# Mutations in a minibinder against SsrA-binding protein

The target is SsrA-binding protein from the Parcubacteria group.

Target sequence: MKPIENKYVRSSYDLLDCFEAGLVLHGAEVKSIKKGAVHLKAAYVILENNQLWLKNTHIAPYQRNNQPHYDPERPRKLLLRRTEINSIIGKLHNAGLTLIPKKVYSKRGLIKVEICLGRGLKKYDKRAKLKKRDLDRETARELKQKR

Starting binder sequence: GESPQEAEAKIARQAALRYELVDLMDQYEAAGDDAAKRQEIKNKGLAVAKQINEVEVKDEYAIEEKQEVLDDFERVTQ

Every structure and outcome here is a computational prediction, and none has been confirmed by experiment.

## Contacts along helices 1 and 3

Trial 1 swaps in A12L, and the binder ends up weaker in the prediction than the starting design, which remains the incumbent. Ala12, in binder helix 1, only grazes the target's Val24. Leucine offers more hydrophobic surface, but the variant cannot be placed reliably on the target, so no contacts explain the loss.

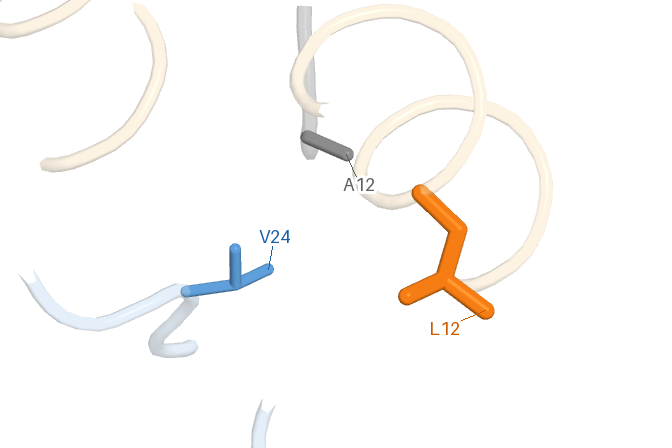
A12L near target Val24, with the old side chain gray, the new one orange and target residues blue. The close-ups each come from a single predicted structure, whose polar contacts are dashed; a bond that most other predictions lack is treated as absent in the text.

In trial 2, the computed binding call for E64V is a loss. Glu64, in binder helix 3, forms a salt bridge with the target's Lys31, which valine cannot make. The variant's position on the target is uncertain, but the missing charge pair is a plausible cause.

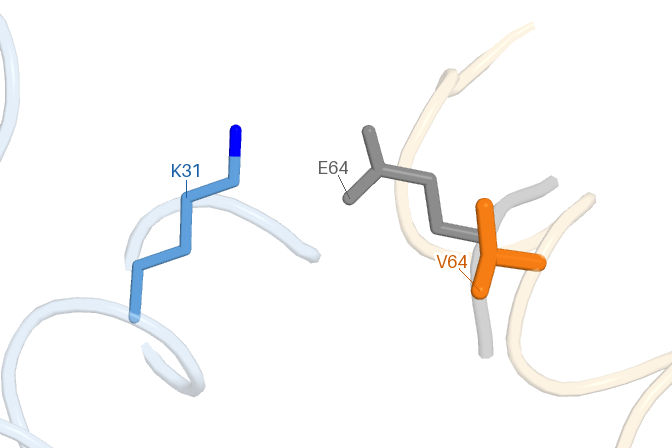
E64V beside target Lys31.

Trial 3 combines D26N and E68K, and the variant behaves as a compromised binder in the prediction. Binder Asp26 pairs with the target's Lys107 and Arg108, while binder Glu68 lies just within reach of target Lys34. Both mutations remove negative charge next to basic residues. No dependable complex emerges, and neither mutation can be singled out.

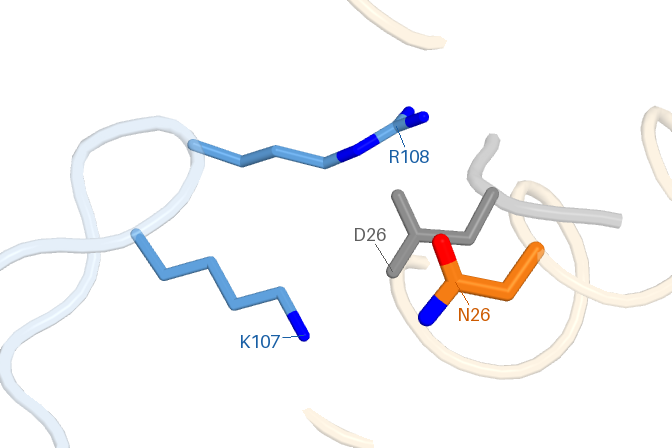
D26N with target Lys107 and Arg108.

Swap in A12E, as trial 4 does, and the binder ends up with much stronger predicted binding. Where alanine only brushed target Val24, glutamate packs against Val24 and Lys77 and forms a salt bridge with the lysine. Since leucine did not help here, the charge probably matters more than the added size. This variant becomes the incumbent.

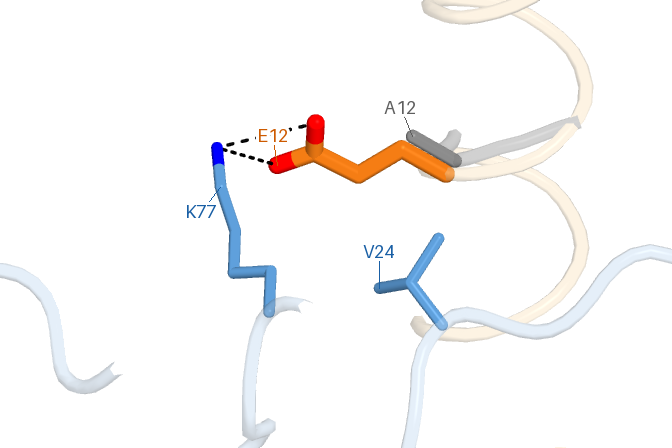
A12E with target Val24 and Lys77.

For Y19D in trial 5, the predicted binding call is no change. In the incumbent, Tyr19 of helix 1 rests against the target's Gly22 and Lys112. Aspartate instead contacts target Leu79 and forms a salt bridge with Lys112. Binder Ala15 also gains contact with target Val24, and binder Asp26 pairs with target Lys107. These gains may offset the loss of the ring. Tyr19 stays.

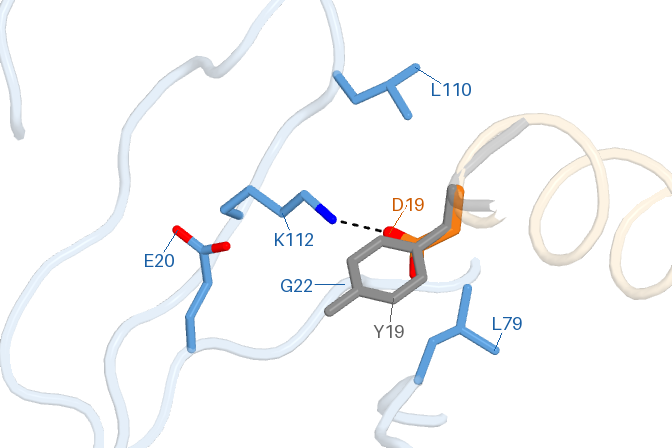
Y19D among target Glu20, Gly22, Leu79, Leu110 and Lys112.

## Position 61 and the Lys77 patch

The trial 6 variant, with A16E and Y61L, behaves as an improved binder in the prediction. Binder Ala16 had only marginal contact with target Leu79, whereas Glu16 gives target Lys77 a second acidic partner. In helix 3, Leu61 keeps the tyrosine's packing against target Gly27, Ala28 and Lys31, but loses its contact with target Tyr62 and its hydrogen bond to target Arg64. Binder Ala15 also settles against target Val24. The new salt bridge is a plausible source of the gain, although the trial does not separate the mutations. Both enter the incumbent.

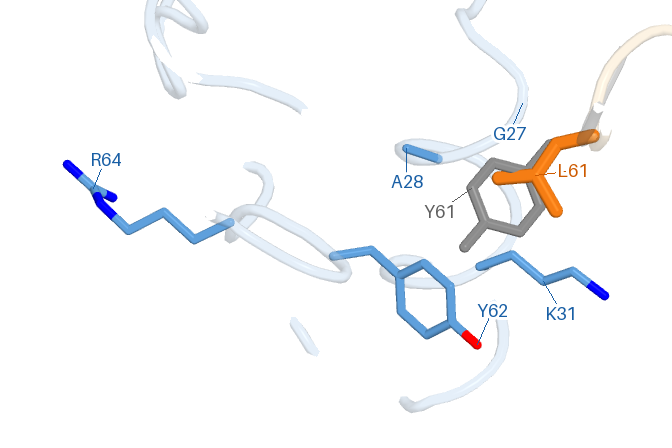
Y61L with target Gly27, Ala28, Lys31, Tyr62 and Arg64.

Trial 7 swaps in E12A and L61M, and the modelled binder ends up much weaker. Alanine at position 12 gives up the salt bridge to target Lys77 and most of the contact with Val24. Met61 keeps the leucine's contacts and adds target Tyr62. Binder Glu16 gains contact with target Leu79, while binder Glu64 loses its bridge to target Lys31. Given trial 4, the reversal at position 12 is the likelier cause, though methionine may contribute.

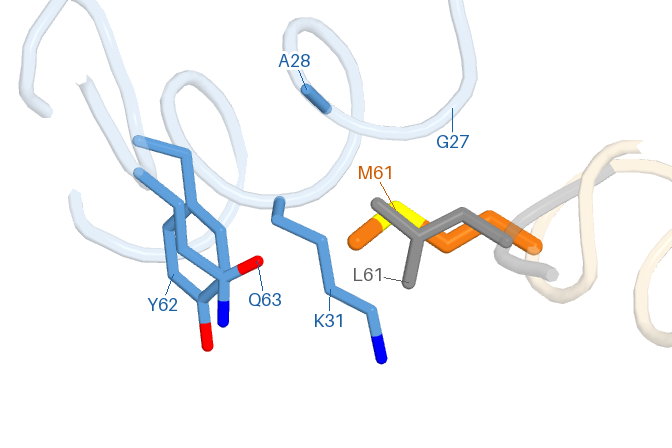
L61M with target Gly27, Ala28, Lys31, Tyr62 and Gln63.

The computed binding call for L61I, in trial 8, is no change. Isoleucine still packs against the target's Gly27 and Lys31, and trades contact with Ala28 for Tyr62. This patch appears to accept hydrophobic side chains of different shapes. The incumbent keeps leucine.

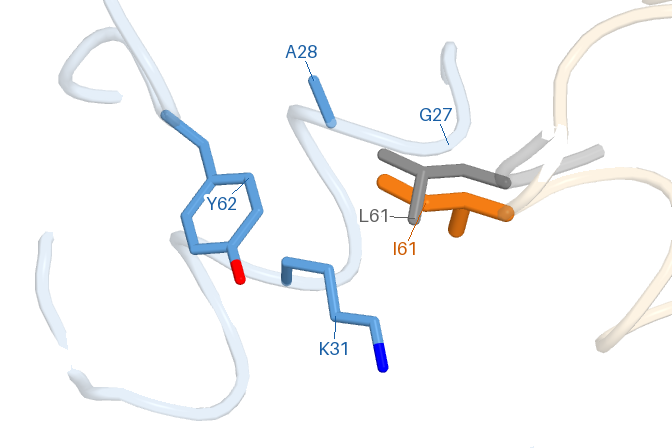
L61I with target Gly27, Ala28, Lys31 and Tyr62.

## The face of helix 1 and position 65

In trial 9, variant V22M behaves as a severely compromised binder in the prediction. Binder Val22 sits against the target's Arg108 and Leu110. Methionine is also hydrophobic but longer, and the space may suit only a compact side chain. This remains an inference, because the variant has no well-defined placement on the target.

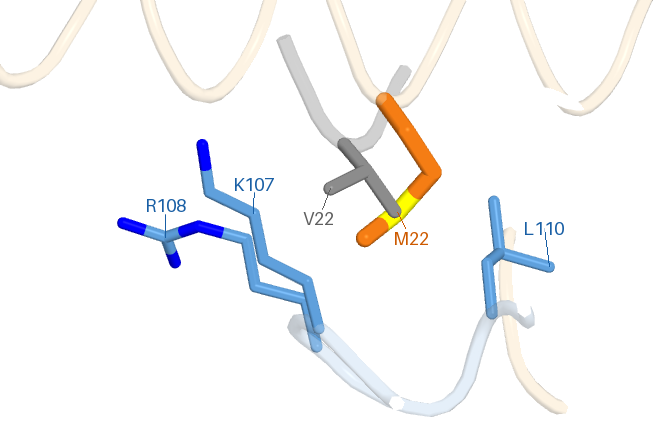
V22M near target Lys107, Arg108 and Leu110.

Swap in E12L for trial 10, and the predicted binder ends up far weaker. Leucine preserves the packing against target Val24 but loses both the packing and the salt bridge with Lys77. Binder Glu16 picks up contact with target Leu79, which does not make up the difference. This single mutation supports the view that position 12 contributes mainly through Lys77.

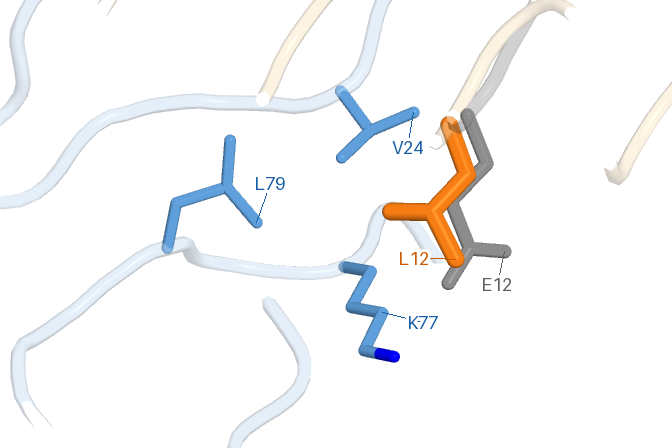
E12L with target Val24, Lys77 and Leu79.

For A15I in trial 11, the predicted binding call is a large loss. Binder Ala15 lies against target Val24 with only a methyl group. A bulky, branched isoleucine may hold helix 1 away from the target, although the modelled complex is too uncertain to show a clash.

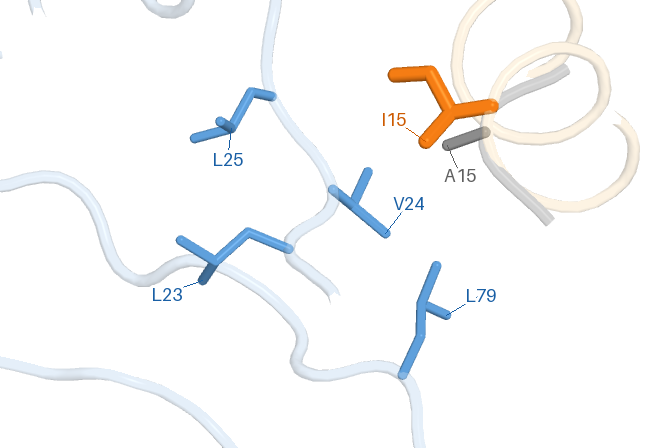
A15I near target Leu23, Val24, Leu25 and Leu79.

The trial 12 variant, E65K, behaves as a much poorer binder in the prediction. Glu65, in helix 3, makes only glancing contact with the target's Gly27 and Val30. Lysine brings a positive charge close to target Lys34, and the neighboring bridge from binder Glu64 to target Lys31 disappears. Repulsion from this basic target helix is a likely explanation, and shows how a residue with little direct contact can still matter.

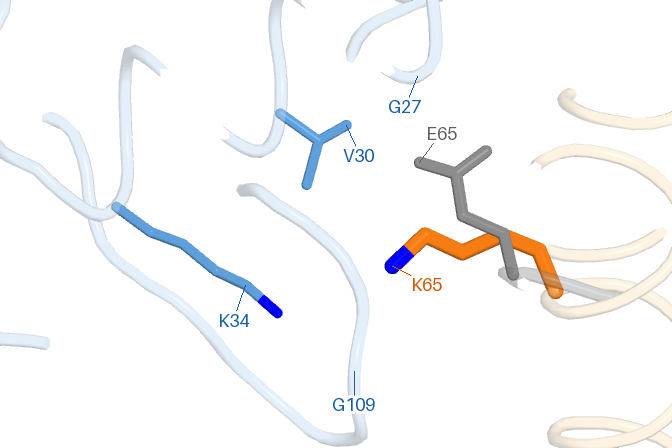
E65K with target Gly27, Val30, Lys34 and Gly109.

Trial 13 swaps in E12T and E65R, and the computed binder ends up weaker. Thr12 retains contact with target Val24 but no longer engages Lys77. Arg65 packs against target Val30, without the close approach to Lys34 seen for lysine. That difference may help explain why the loss is milder than in trial 12, but the two mutations' effects cannot be separated.

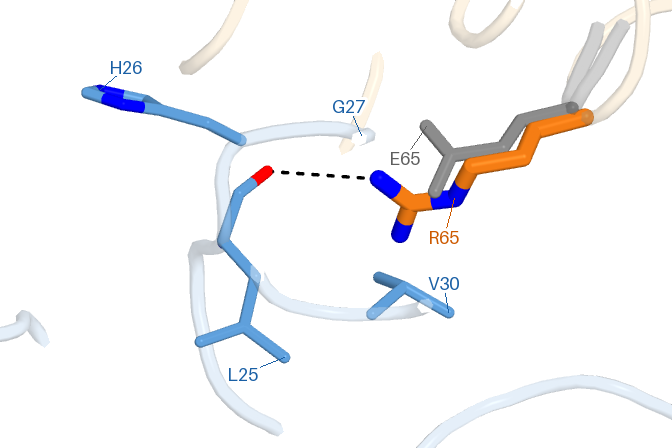
E65R with target Leu25, His26, Gly27 and Val30.

The modelled binding call for I11W, in trial 14, is a large loss. Binder Ile11 packs against target His26. Tryptophan keeps that contact, adds target Leu25 and hydrogen bonds to its backbone. Binder Glu16 also gains contact with target Leu79, and binder Glu60 pairs with target Arg64. The one contact lost is the hydrogen bond from binder Glu8 to His26. The large ring may disturb the local fit, but the contacts do not account well for so steep a drop.

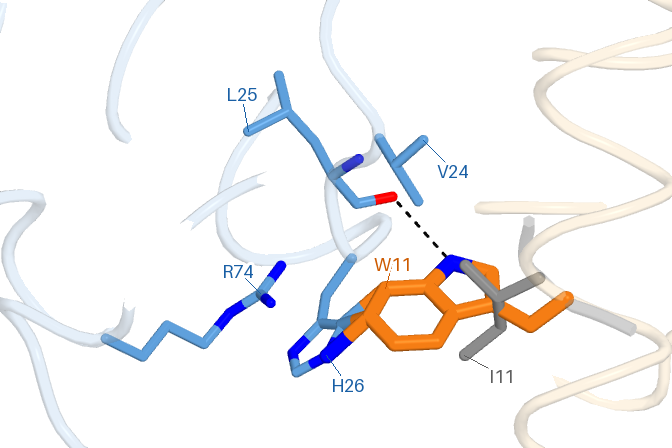
I11W with target Val24, Leu25, His26 and Arg74.

In trial 15, variant E29R behaves as a badly compromised binder in the prediction. Glu29, in binder helix 1, forms a salt bridge with target Arg108. Arginine would replace that attraction with two facing positive charges. This is a reasonable explanation, though the variant yields no trustworthy complex in which to check it.

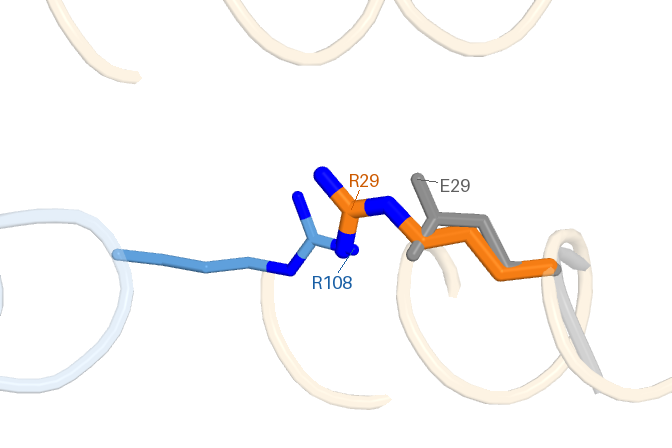
E29R near target Arg108, with the variant laid onto the earlier design's pose.

Swap in E8N and Y19I together, as in trial 16, and the binder ends up weaker in the prediction. Asn8 touches target His26 but lacks the glutamate's hydrogen bond to it and its salt bridge with target Arg74. Ile19 still packs against target Gly22, Leu79 and Leu110, and adds Val24. It loses Lys112 and the tyrosine's hydrogen bonds to the backbone of target Leu23 and Ile111.

Contacts also change along the rest of helix 1. Binder Pro4 meets target His69, and binder Glu12 packs and hydrogen bonds with His26 while losing its bridge to Lys77. Binder Ala15 and Arg18 lose contact with target Val24 and Leu110, respectively. The loss may reflect this wider rearrangement and cannot be assigned to either mutation.

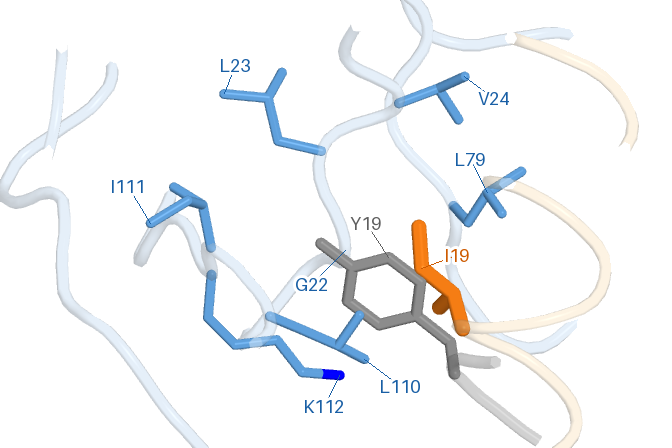
Y19I among target Gly22, Leu23, Val24, Leu79, Leu110, Ile111 and Lys112.

## Helix 3 and the preceding loop

For A62L in trial 17, the predicted binding call is a large gain. Binder Ala62 has no consistent contact with the target, whereas leucine reaches target His26 and Gly27. Nearby, binder Asp59 gains a hydrogen bond to the Gly27 backbone, and binder Glu65 packs against target Val30.

Helix 1 gives up some contacts. Binder Ile11 leaves His26, Ala15 leaves target Val24, and Glu16 exchanges its bridge to target Lys77 for packing against Leu79. Leucine appears to fill unused space and seat helix 3 well enough to outweigh these losses. This variant becomes the incumbent.

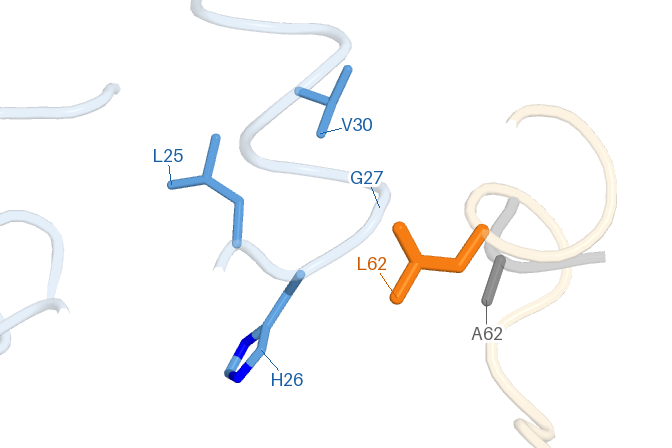
A62L with target Leu25, His26, Gly27 and Val30.

The trial 18 variant, D59G, behaves as a greatly weakened binder in the prediction. Asp59 lies in the binder loop before helix 3, and glycine loses its hydrogen bond to the backbone of target Gly27. Farther away, binder Tyr19 loses both backbone hydrogen bonds and its contact with target Leu110, touching Leu80 instead. Binder Ala15 and Glu16 recover their contacts with target Val24 and Lys77. Removing an anchor and making the loop more flexible may shift the whole binder.

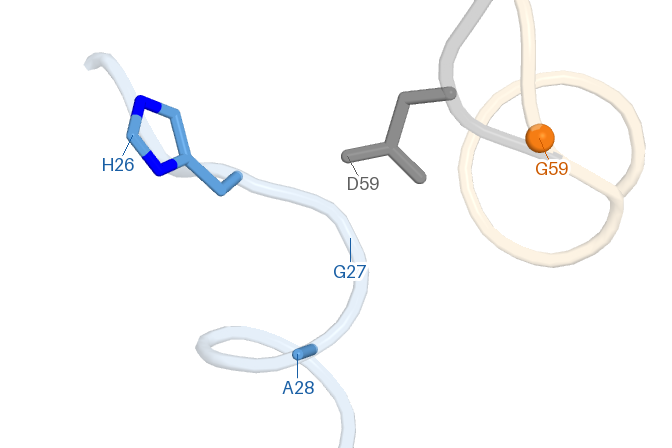
D59G with target His26, Gly27 and Ala28.

Trial 19 swaps in E56K and L61Y, and the variant is predicted to bind about as well as the incumbent. Binder position 56, in the loop, makes no lasting target contact with either charge. Tyr61 packs against the same target residues as leucine does in this incumbent: Gly27, Ala28, Lys31 and Tyr62. Binder Asp26 regains a bridge to target Lys107. The result fits a tolerant position 61, and neither mutation is kept.

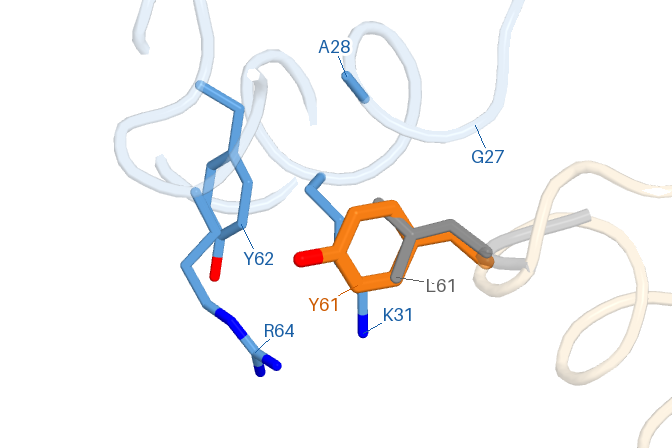
L61Y with target Gly27, Ala28, Lys31, Tyr62 and Arg64.

## The interface as a whole

The best design is the trial 17 variant, carrying A12E, A16E, Y61L and A62L. Its interface is modelled with confidence, and its predicted binding is much stronger than that of the starting design.

Final binder sequence: GESPQEAEAKIERQAELRYELVDLMDQYEAAGDDAAKRQEIKNKGLAVAKQINEVEVKDELLIEEKQEVLDDFERVTQ

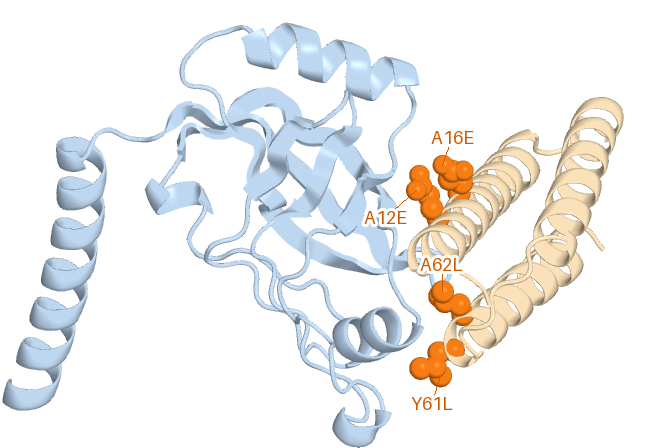
The final complex, with the target pale blue, the binder pale orange and side chains that differ from the start as orange spheres.

The predictions favor acidic binder residues opposite the target's lysines and arginines. The clearest case is glutamate at position 12, which packs against target Val24 and pairs with Lys77. Binder Glu29 with target Arg108 and binder Glu64 with target Lys31 are also supported by single mutations, as is binder Glu65, which pairs with target Lys34 in the final design. Binder Asp23 and Asp26 pair with target Arg81 and Arg108, although neither was tested alone.

Among the packing positions, the predictions favor matching size to the available space: leucine at binder position 62 against target His26 and Gly27, a compact valine at 22 against Arg108 and Leu110, and a small alanine at 15. They also favor keeping binder Asp59, which hydrogen bonds to the target backbone at Gly27. Position 61 appears to accept leucine, isoleucine or tyrosine. Binder Tyr19 makes extensive contacts, yet aspartate matched it in an earlier incumbent, so the ring may not be essential.

The predictions disfavor removing the negative charge at binder positions 12 and 64, placing arginine at 29 or lysine at 65, adding bulk at 11, 15 or 22, and putting glycine at 59.